User: The target is a PilZ domain-containing protein from Desulfobacterales. Its largely helical site mixes lysines and acidic residues with small nonpolar patches, so an antibody must accommodate both charges while covering the hydrocarbon between them. How does the starting Fv approach this?

Target: MIENKRKHFRLNSLNLSHVGVYENDLLVRQGMGRTLNVSESGILLETNFPINHKSNVLLSIGLEEDLVDIKGNIVHTILAGKDKYKTGLKINNITKPGLEIVKGYISDFTSKIN

Starting Fv: VH: EVQLQESGAELMKPGASVKISCKATGYTFTKDSAEWIKQRPGHSLEWIGEIDLALGSTYYNEKVKGKVTFTADASSNTAYMQLSSLTSEDSAVYYCARTNRTNFYWGQGTTLTVSS VL: DIELTQSPATLSVTPGDSVSLSCRASQSISKHLHWYQQKSHESPRLLIKYASTLESGIPSRFSGSGSGTDFTLSINSVETEDFGVYFCQQYNQYPDTFGGGTKLDIK

Expert: All structures and binding changes here are computed from modelled interfaces, not measured. Numbering runs sequentially along each chain, not by an antibody scheme.

Target Lys96 forms salt bridges with heavy-chain Glu35 and Glu50 and light-chain Asp96, while light-chain His32 and Tyr91 rest against target Pro97. Heavy-chain Lys31, Asp52 and Arg101 pair with target Asp108, Lys103 and Asp66, respectively. Each mutant is compared with the parent sequence, the best design so far.

User: What does light-chain S30N do?

Expert: It comes out about level in the prediction. Ser30 in CDR-L1 has no stable target contact, and asparagine only grazes target Asp69, apparently too little to matter. The parent sequence stays.

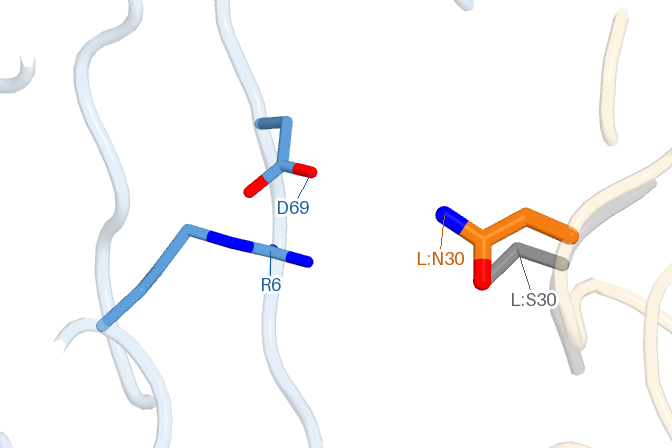
Light-chain S30N is shown with target Arg6 and Asp69, with the old side chain gray, the new one orange and target residues blue. These views use one predicted model apiece and draw its polar contacts as dashes; the text counts only contacts that most of the models share.

User: And light-chain H32M/Y94E?

Expert: This mutant comes out behind and is dropped. His32 in CDR-L1 lies against target Pro97, and Tyr94 in CDR-L3 against target Lys96. Losing either ring may cost packing, but the mutant has no reliable pose to show it.

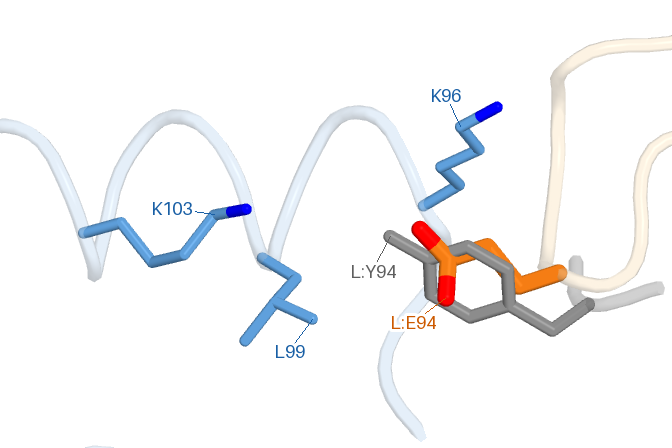
Light-chain Y94E is overlaid on the parent pose with target Lys96, Leu99 and Lys103.

User: What about heavy-chain L55P with light-chain Y91E?

Expert: The prediction puts it behind. Heavy-chain Leu55 in CDR-H2 normally meets target Lys103, and light-chain Tyr91 covers target Pro97. The new contacts are uncertain. Proline might distort the loop, or glutamate might suit the target's nonpolar ring poorly.

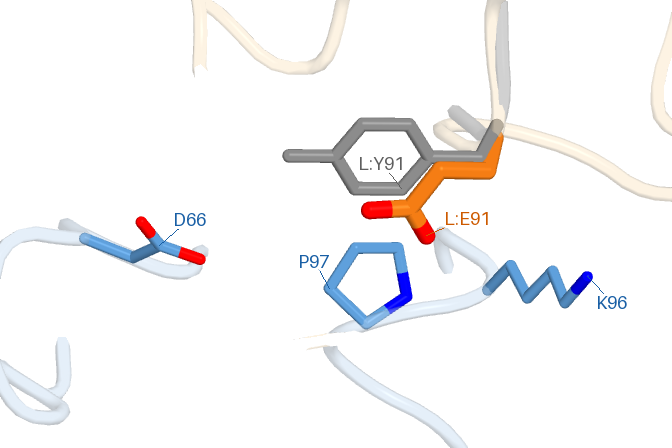
Light-chain Y91E is overlaid on the parent pose with target Asp66, Lys96 and Pro97.

User: How does light-chain Y94I/D96S fare?

Expert: It falls behind. Both original CDR-L3 residues press against target Lys96, and Asp96 also pairs with its charge. Serine cannot supply that salt bridge, a plausible cost, though the new geometry is unresolved and isoleucine may contribute.

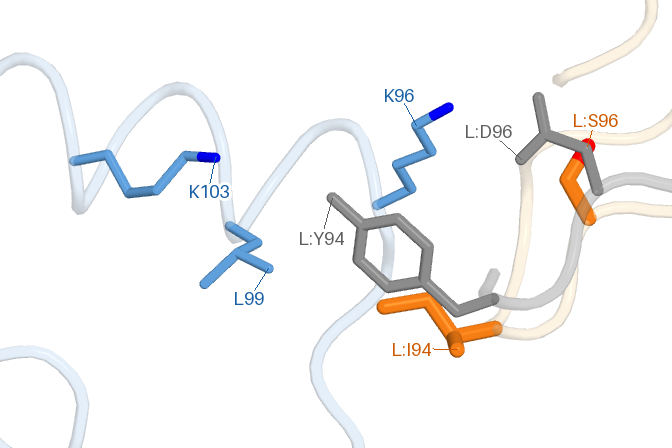
Light-chain Y94I/D96S is shown with target Lys96, Leu99 and Lys103.

User: And light-chain N92Q/Y94R?

Expert: This pair also comes out behind. Asn92 hydrogen-bonds to target Lys96 backbone to backbone, which glutamine could in principle preserve. Arginine replaces the Tyr94 ring with a positive charge near that lysine, so repulsion is possible, but no dependable pose confirms it.

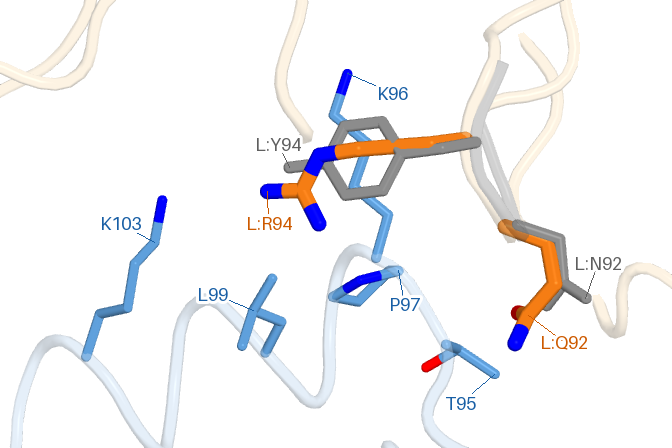
Light-chain N92Q/Y94R is overlaid on the parent pose with target Thr95, Lys96, Pro97, Leu99 and Lys103.

User: What happens with heavy-chain S57G/R101Q?

Expert: It lands behind in the prediction. Ser57 in CDR-H2 only brushes target Glu40, whereas Arg101 in CDR-H3 leans on target Leu63 and pairs with Asp66. Glutamine is shorter and neutral, and glycine may loosen its loop. With the mutant's placement uncertain, either could be responsible.

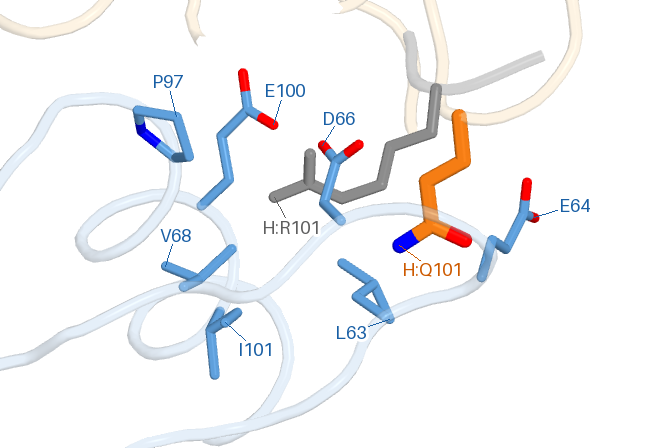
Heavy-chain R101Q is overlaid on the parent pose with target Leu63, Glu64, Asp66, Val68, Pro97, Glu100 and Ile101.

User: And heavy-chain R101M/T102Y?

Expert: The result is roughly a tie, so neither is kept. Methionine gives up arginine's salt bridge but contacts target Leu63, Asp66, Val68 and Pro97. Where Thr102 skimmed target Glu64, tyrosine lies against Leu63. Heavy-chain Glu50 also gains a salt bridge to target Lys103. These gains may offset the lost charge pair.

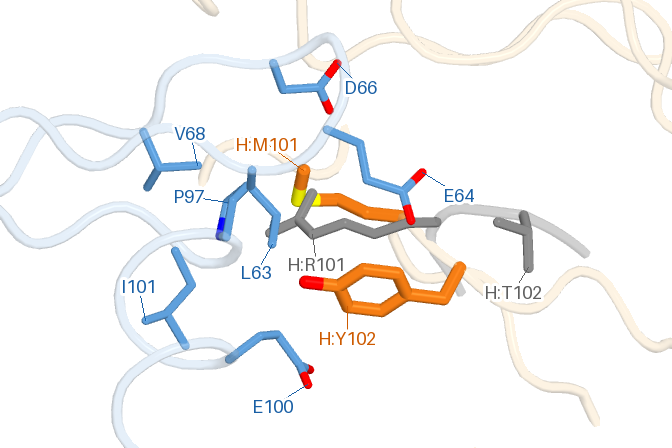
Heavy-chain R101M/T102Y is shown with target Leu63, Glu64, Asp66, Val68, Pro97, Glu100 and Ile101.

User: What about heavy-chain K31F with light-chain Y94I?

Expert: That comes out behind. Phenylalanine cannot reproduce the CDR-H1 lysine's salt bridge to target Asp108, and isoleucine replaces the ring beside target Lys96. The model cannot place this mutant reliably, and the two effects cannot be separated.

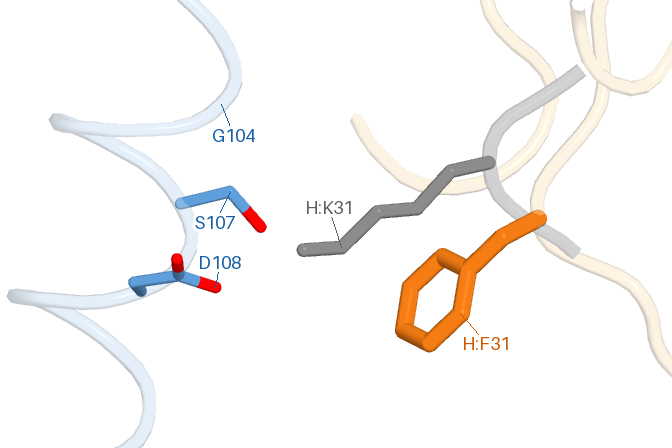
Heavy-chain K31F is overlaid on the parent pose with target Gly104, Ser107 and Asp108.

User: And light-chain Y94D alone?

Expert: It comes out behind in the prediction. An acid near target Lys96 might seem attractive, but aspartate offers little of tyrosine's surface for the lysine's hydrocarbon stem. Lost packing is a reasonable inference, although the new contacts are unresolved.

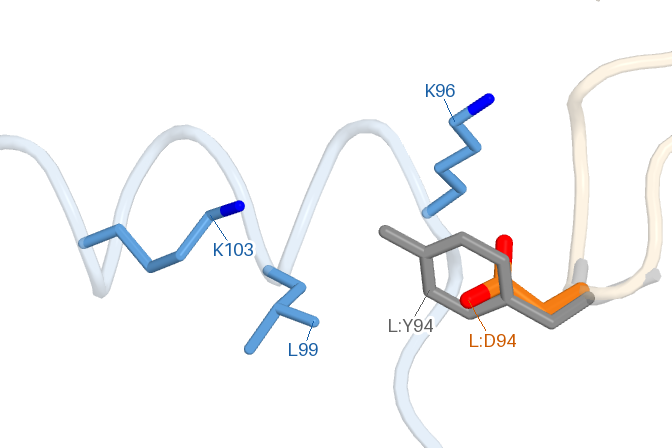
Light-chain Y94D is overlaid on the parent pose with target Lys96, Leu99 and Lys103.

User: How about light-chain T53N/Y94R?

Expert: The mutant ends up behind, without a trustworthy pose. Thr53 in CDR-L2 has only a glancing contact with target Glu65. Exchanging Tyr94 for a cation beside target Lys96 seems the likelier cost, but it is not isolated.

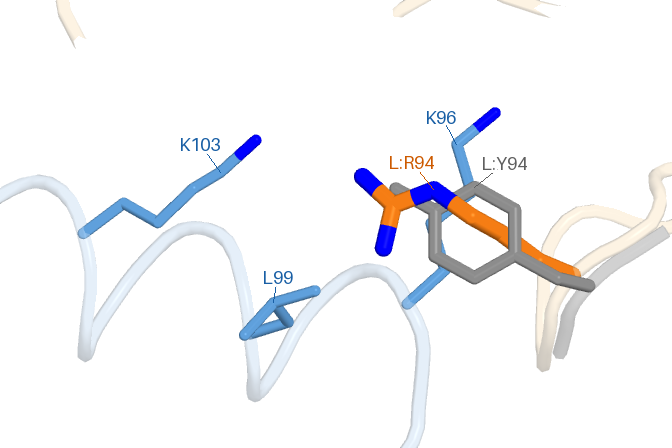
Light-chain Y94R is overlaid on the parent pose with target Lys96, Leu99 and Lys103.

User: What does heavy-chain R101Y do?

Expert: It comes out about even and is not kept. Tyrosine lies against target Leu63 and Asp66 without arginine's charge pairing. Elsewhere, heavy-chain Glu50 switches from target Lys96 to Lys103, heavy-chain Arg98 pairs with target Glu100, and heavy-chain Lys31 loses its bridge to target Asp108. As with methionine, a large packing side chain seems an adequate replacement.

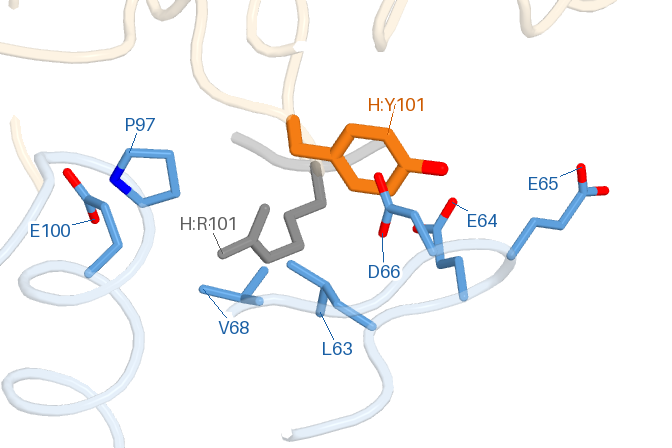
Heavy-chain R101Y is shown with target Leu63, Glu64, Glu65, Asp66, Val68, Pro97 and Glu100.

User: And light-chain H32R/D96N?

Expert: The prediction places it behind. Arginine replaces the ring against target Pro97, while asparagine keeps roughly aspartate's shape without the charge that pairs with target Lys96. Either loss could matter, and the new arrangement is unclear.

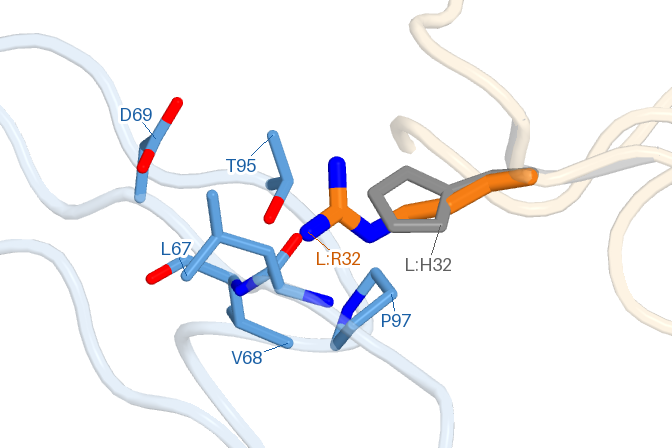
Light-chain H32R is overlaid on the parent pose with target Leu67, Val68, Asp69, Thr95 and Pro97.

User: What about heavy-chain A54K?

Expert: It comes out ahead in the prediction and becomes the parent sequence. Ala54 in CDR-H2 has no lasting target contact, while the longer lysine just reaches target Ser107. A salt bridge also appears between heavy-chain Arg98 and target Glu100. That bridge accompanies R101Y without a net gain, so the contacts explain this result only partly.

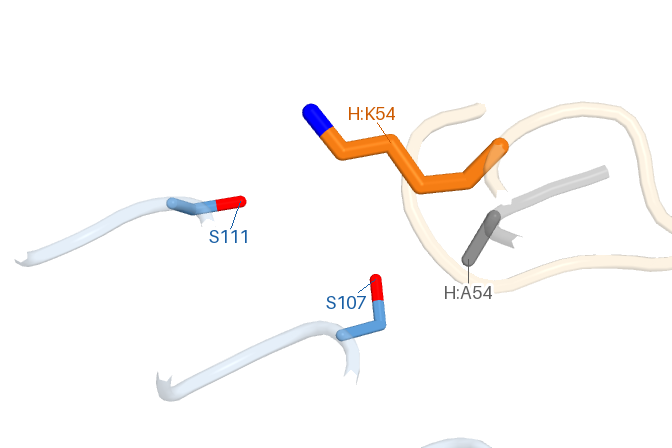
Heavy-chain A54K is shown with target Ser107 and Ser111, with the old binder overlaid on the new pose.

User: And heavy-chain E50I with light-chain D96L?

Expert: This one comes out far behind. In the parent sequence, heavy-chain Glu50 bridges to target Lys96 and Lys103, despite lying near target Glu100, and light-chain Asp96 also pairs with Lys96. No convincing pose emerges, but nonpolar replacements would probably leave those lysine charges poorly compensated.

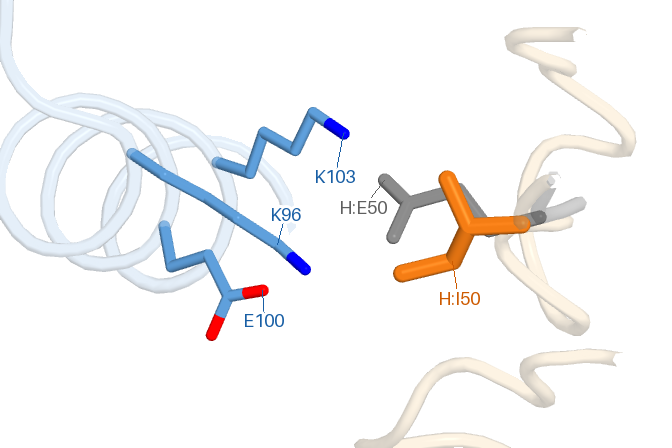
Heavy-chain E50I is overlaid on the parent pose with target Lys96, Glu100 and Lys103.

User: How does heavy-chain D52F with light-chain K31S fare?

Expert: It moves ahead in the prediction, and both substitutions are kept. Heavy-chain Asp52 by now only grazes target Lys103, whereas phenylalanine fits against Lys103 and Ser107. Light-chain position 31 makes no consistent target contact either way. Light-chain Tyr94 gains contact with target Leu99, and the heavy-chain Arg98 bridge disappears. Aromatic packing is a plausible explanation, though neither substitution is tested alone.

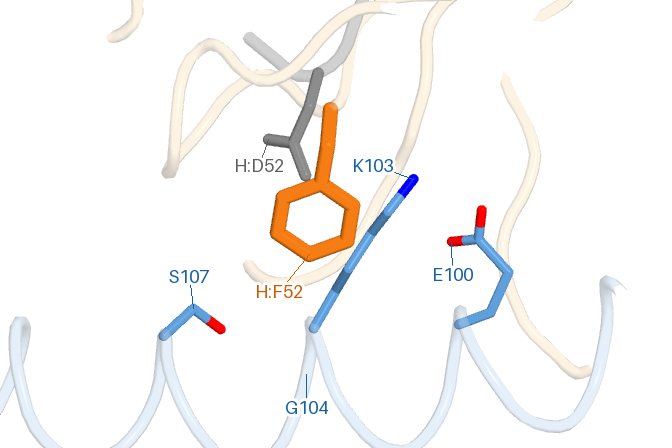
Heavy-chain D52F is shown with target Glu100, Lys103, Gly104 and Ser107.

User: And heavy-chain N100R with light-chain Y94L?

Expert: The pair comes out ahead and is carried forward. Neither residue at heavy-chain position 100, in CDR-H3, steadily touches the target. Light-chain Leu94 keeps tyrosine's packing against target Lys96 but gives up its Leu99 contact and hydrogen bond to Lys103. Heavy-chain Tyr59 now settles against target Leu99 and Lys103 and hydrogen-bonds to Glu40.

Leucine may preserve nonpolar contact while making room for Tyr59, but it cannot take sole credit. The Y94I mutants differ in shape, accompanying substitutions and parent sequence, so they offer no clean comparison.

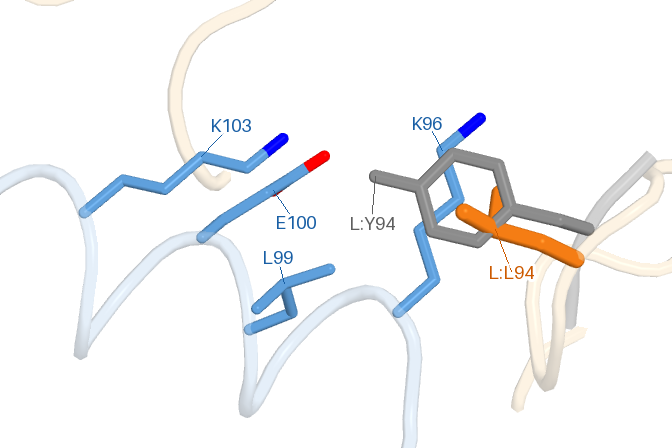
Light-chain Y94L is shown with target Lys96, Leu99, Glu100 and Lys103.

User: Which design is best overall?

Expert: The one carrying heavy-chain D52F/A54K/N100R and light-chain K31S/Y94L. It comes out far ahead of the start in the prediction, with a confidently modelled interface.

Final Fv: VH: EVQLQESGAELMKPGASVKISCKATGYTFTKDSAEWIKQRPGHSLEWIGEIFLKLGSTYYNEKVKGKVTFTADASSNTAYMQLSSLTSEDSAVYYCARTRRTNFYWGQGTTLTVSS VL: DIELTQSPATLSVTPGDSVSLSCRASQSISSHLHWYQQKSHESPRLLIKYASTLESGIPSRFSGSGSGTDFTLSINSVETEDFGVYFCQQYNQLPDTFGGGTKLDIK

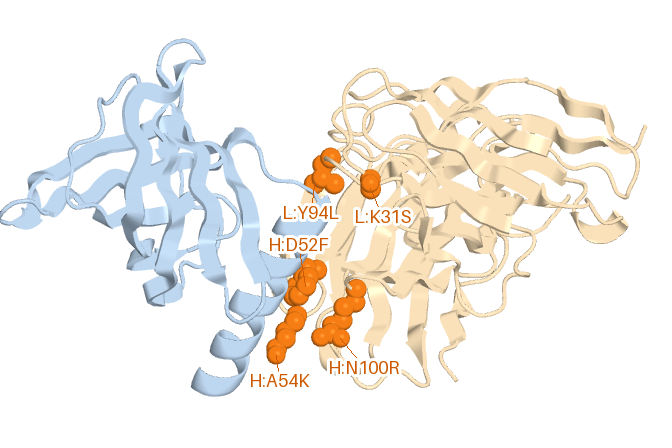
The final complex shows the target in pale blue and the binder in pale orange, with side chains that differ from the start as orange spheres.

User: What does this target want from a binder?

Expert: The predictions favor acids at the tips of its lysines and nonpolar surface along their stems. For target Lys96, that means heavy-chain Glu35 and Glu50 and light-chain Asp96, supported by light-chain Leu94 and the Asn92 backbone. Target Lys103 shares Glu50 and is covered by heavy-chain Phe52, Leu55 and Tyr59. Rings at light-chain positions 32 and 91 cover target Pro97.

Around these, heavy-chain Lys31 pairs with target Asp108, heavy-chain Lys54 hydrogen-bonds to the backbone of target Ser107, and heavy-chain Ser57 and Tyr59 hydrogen-bond to target Glu40. Heavy-chain position 101 appears to suit a large side chain, charged or not.

The predictions argue against charged residues at light-chain position 94, against replacing the rings over target Pro97 and, most strongly, against stripping the acids around target Lys96. Most of that evidence comes from paired substitutions, so individual contributions remain uncertain.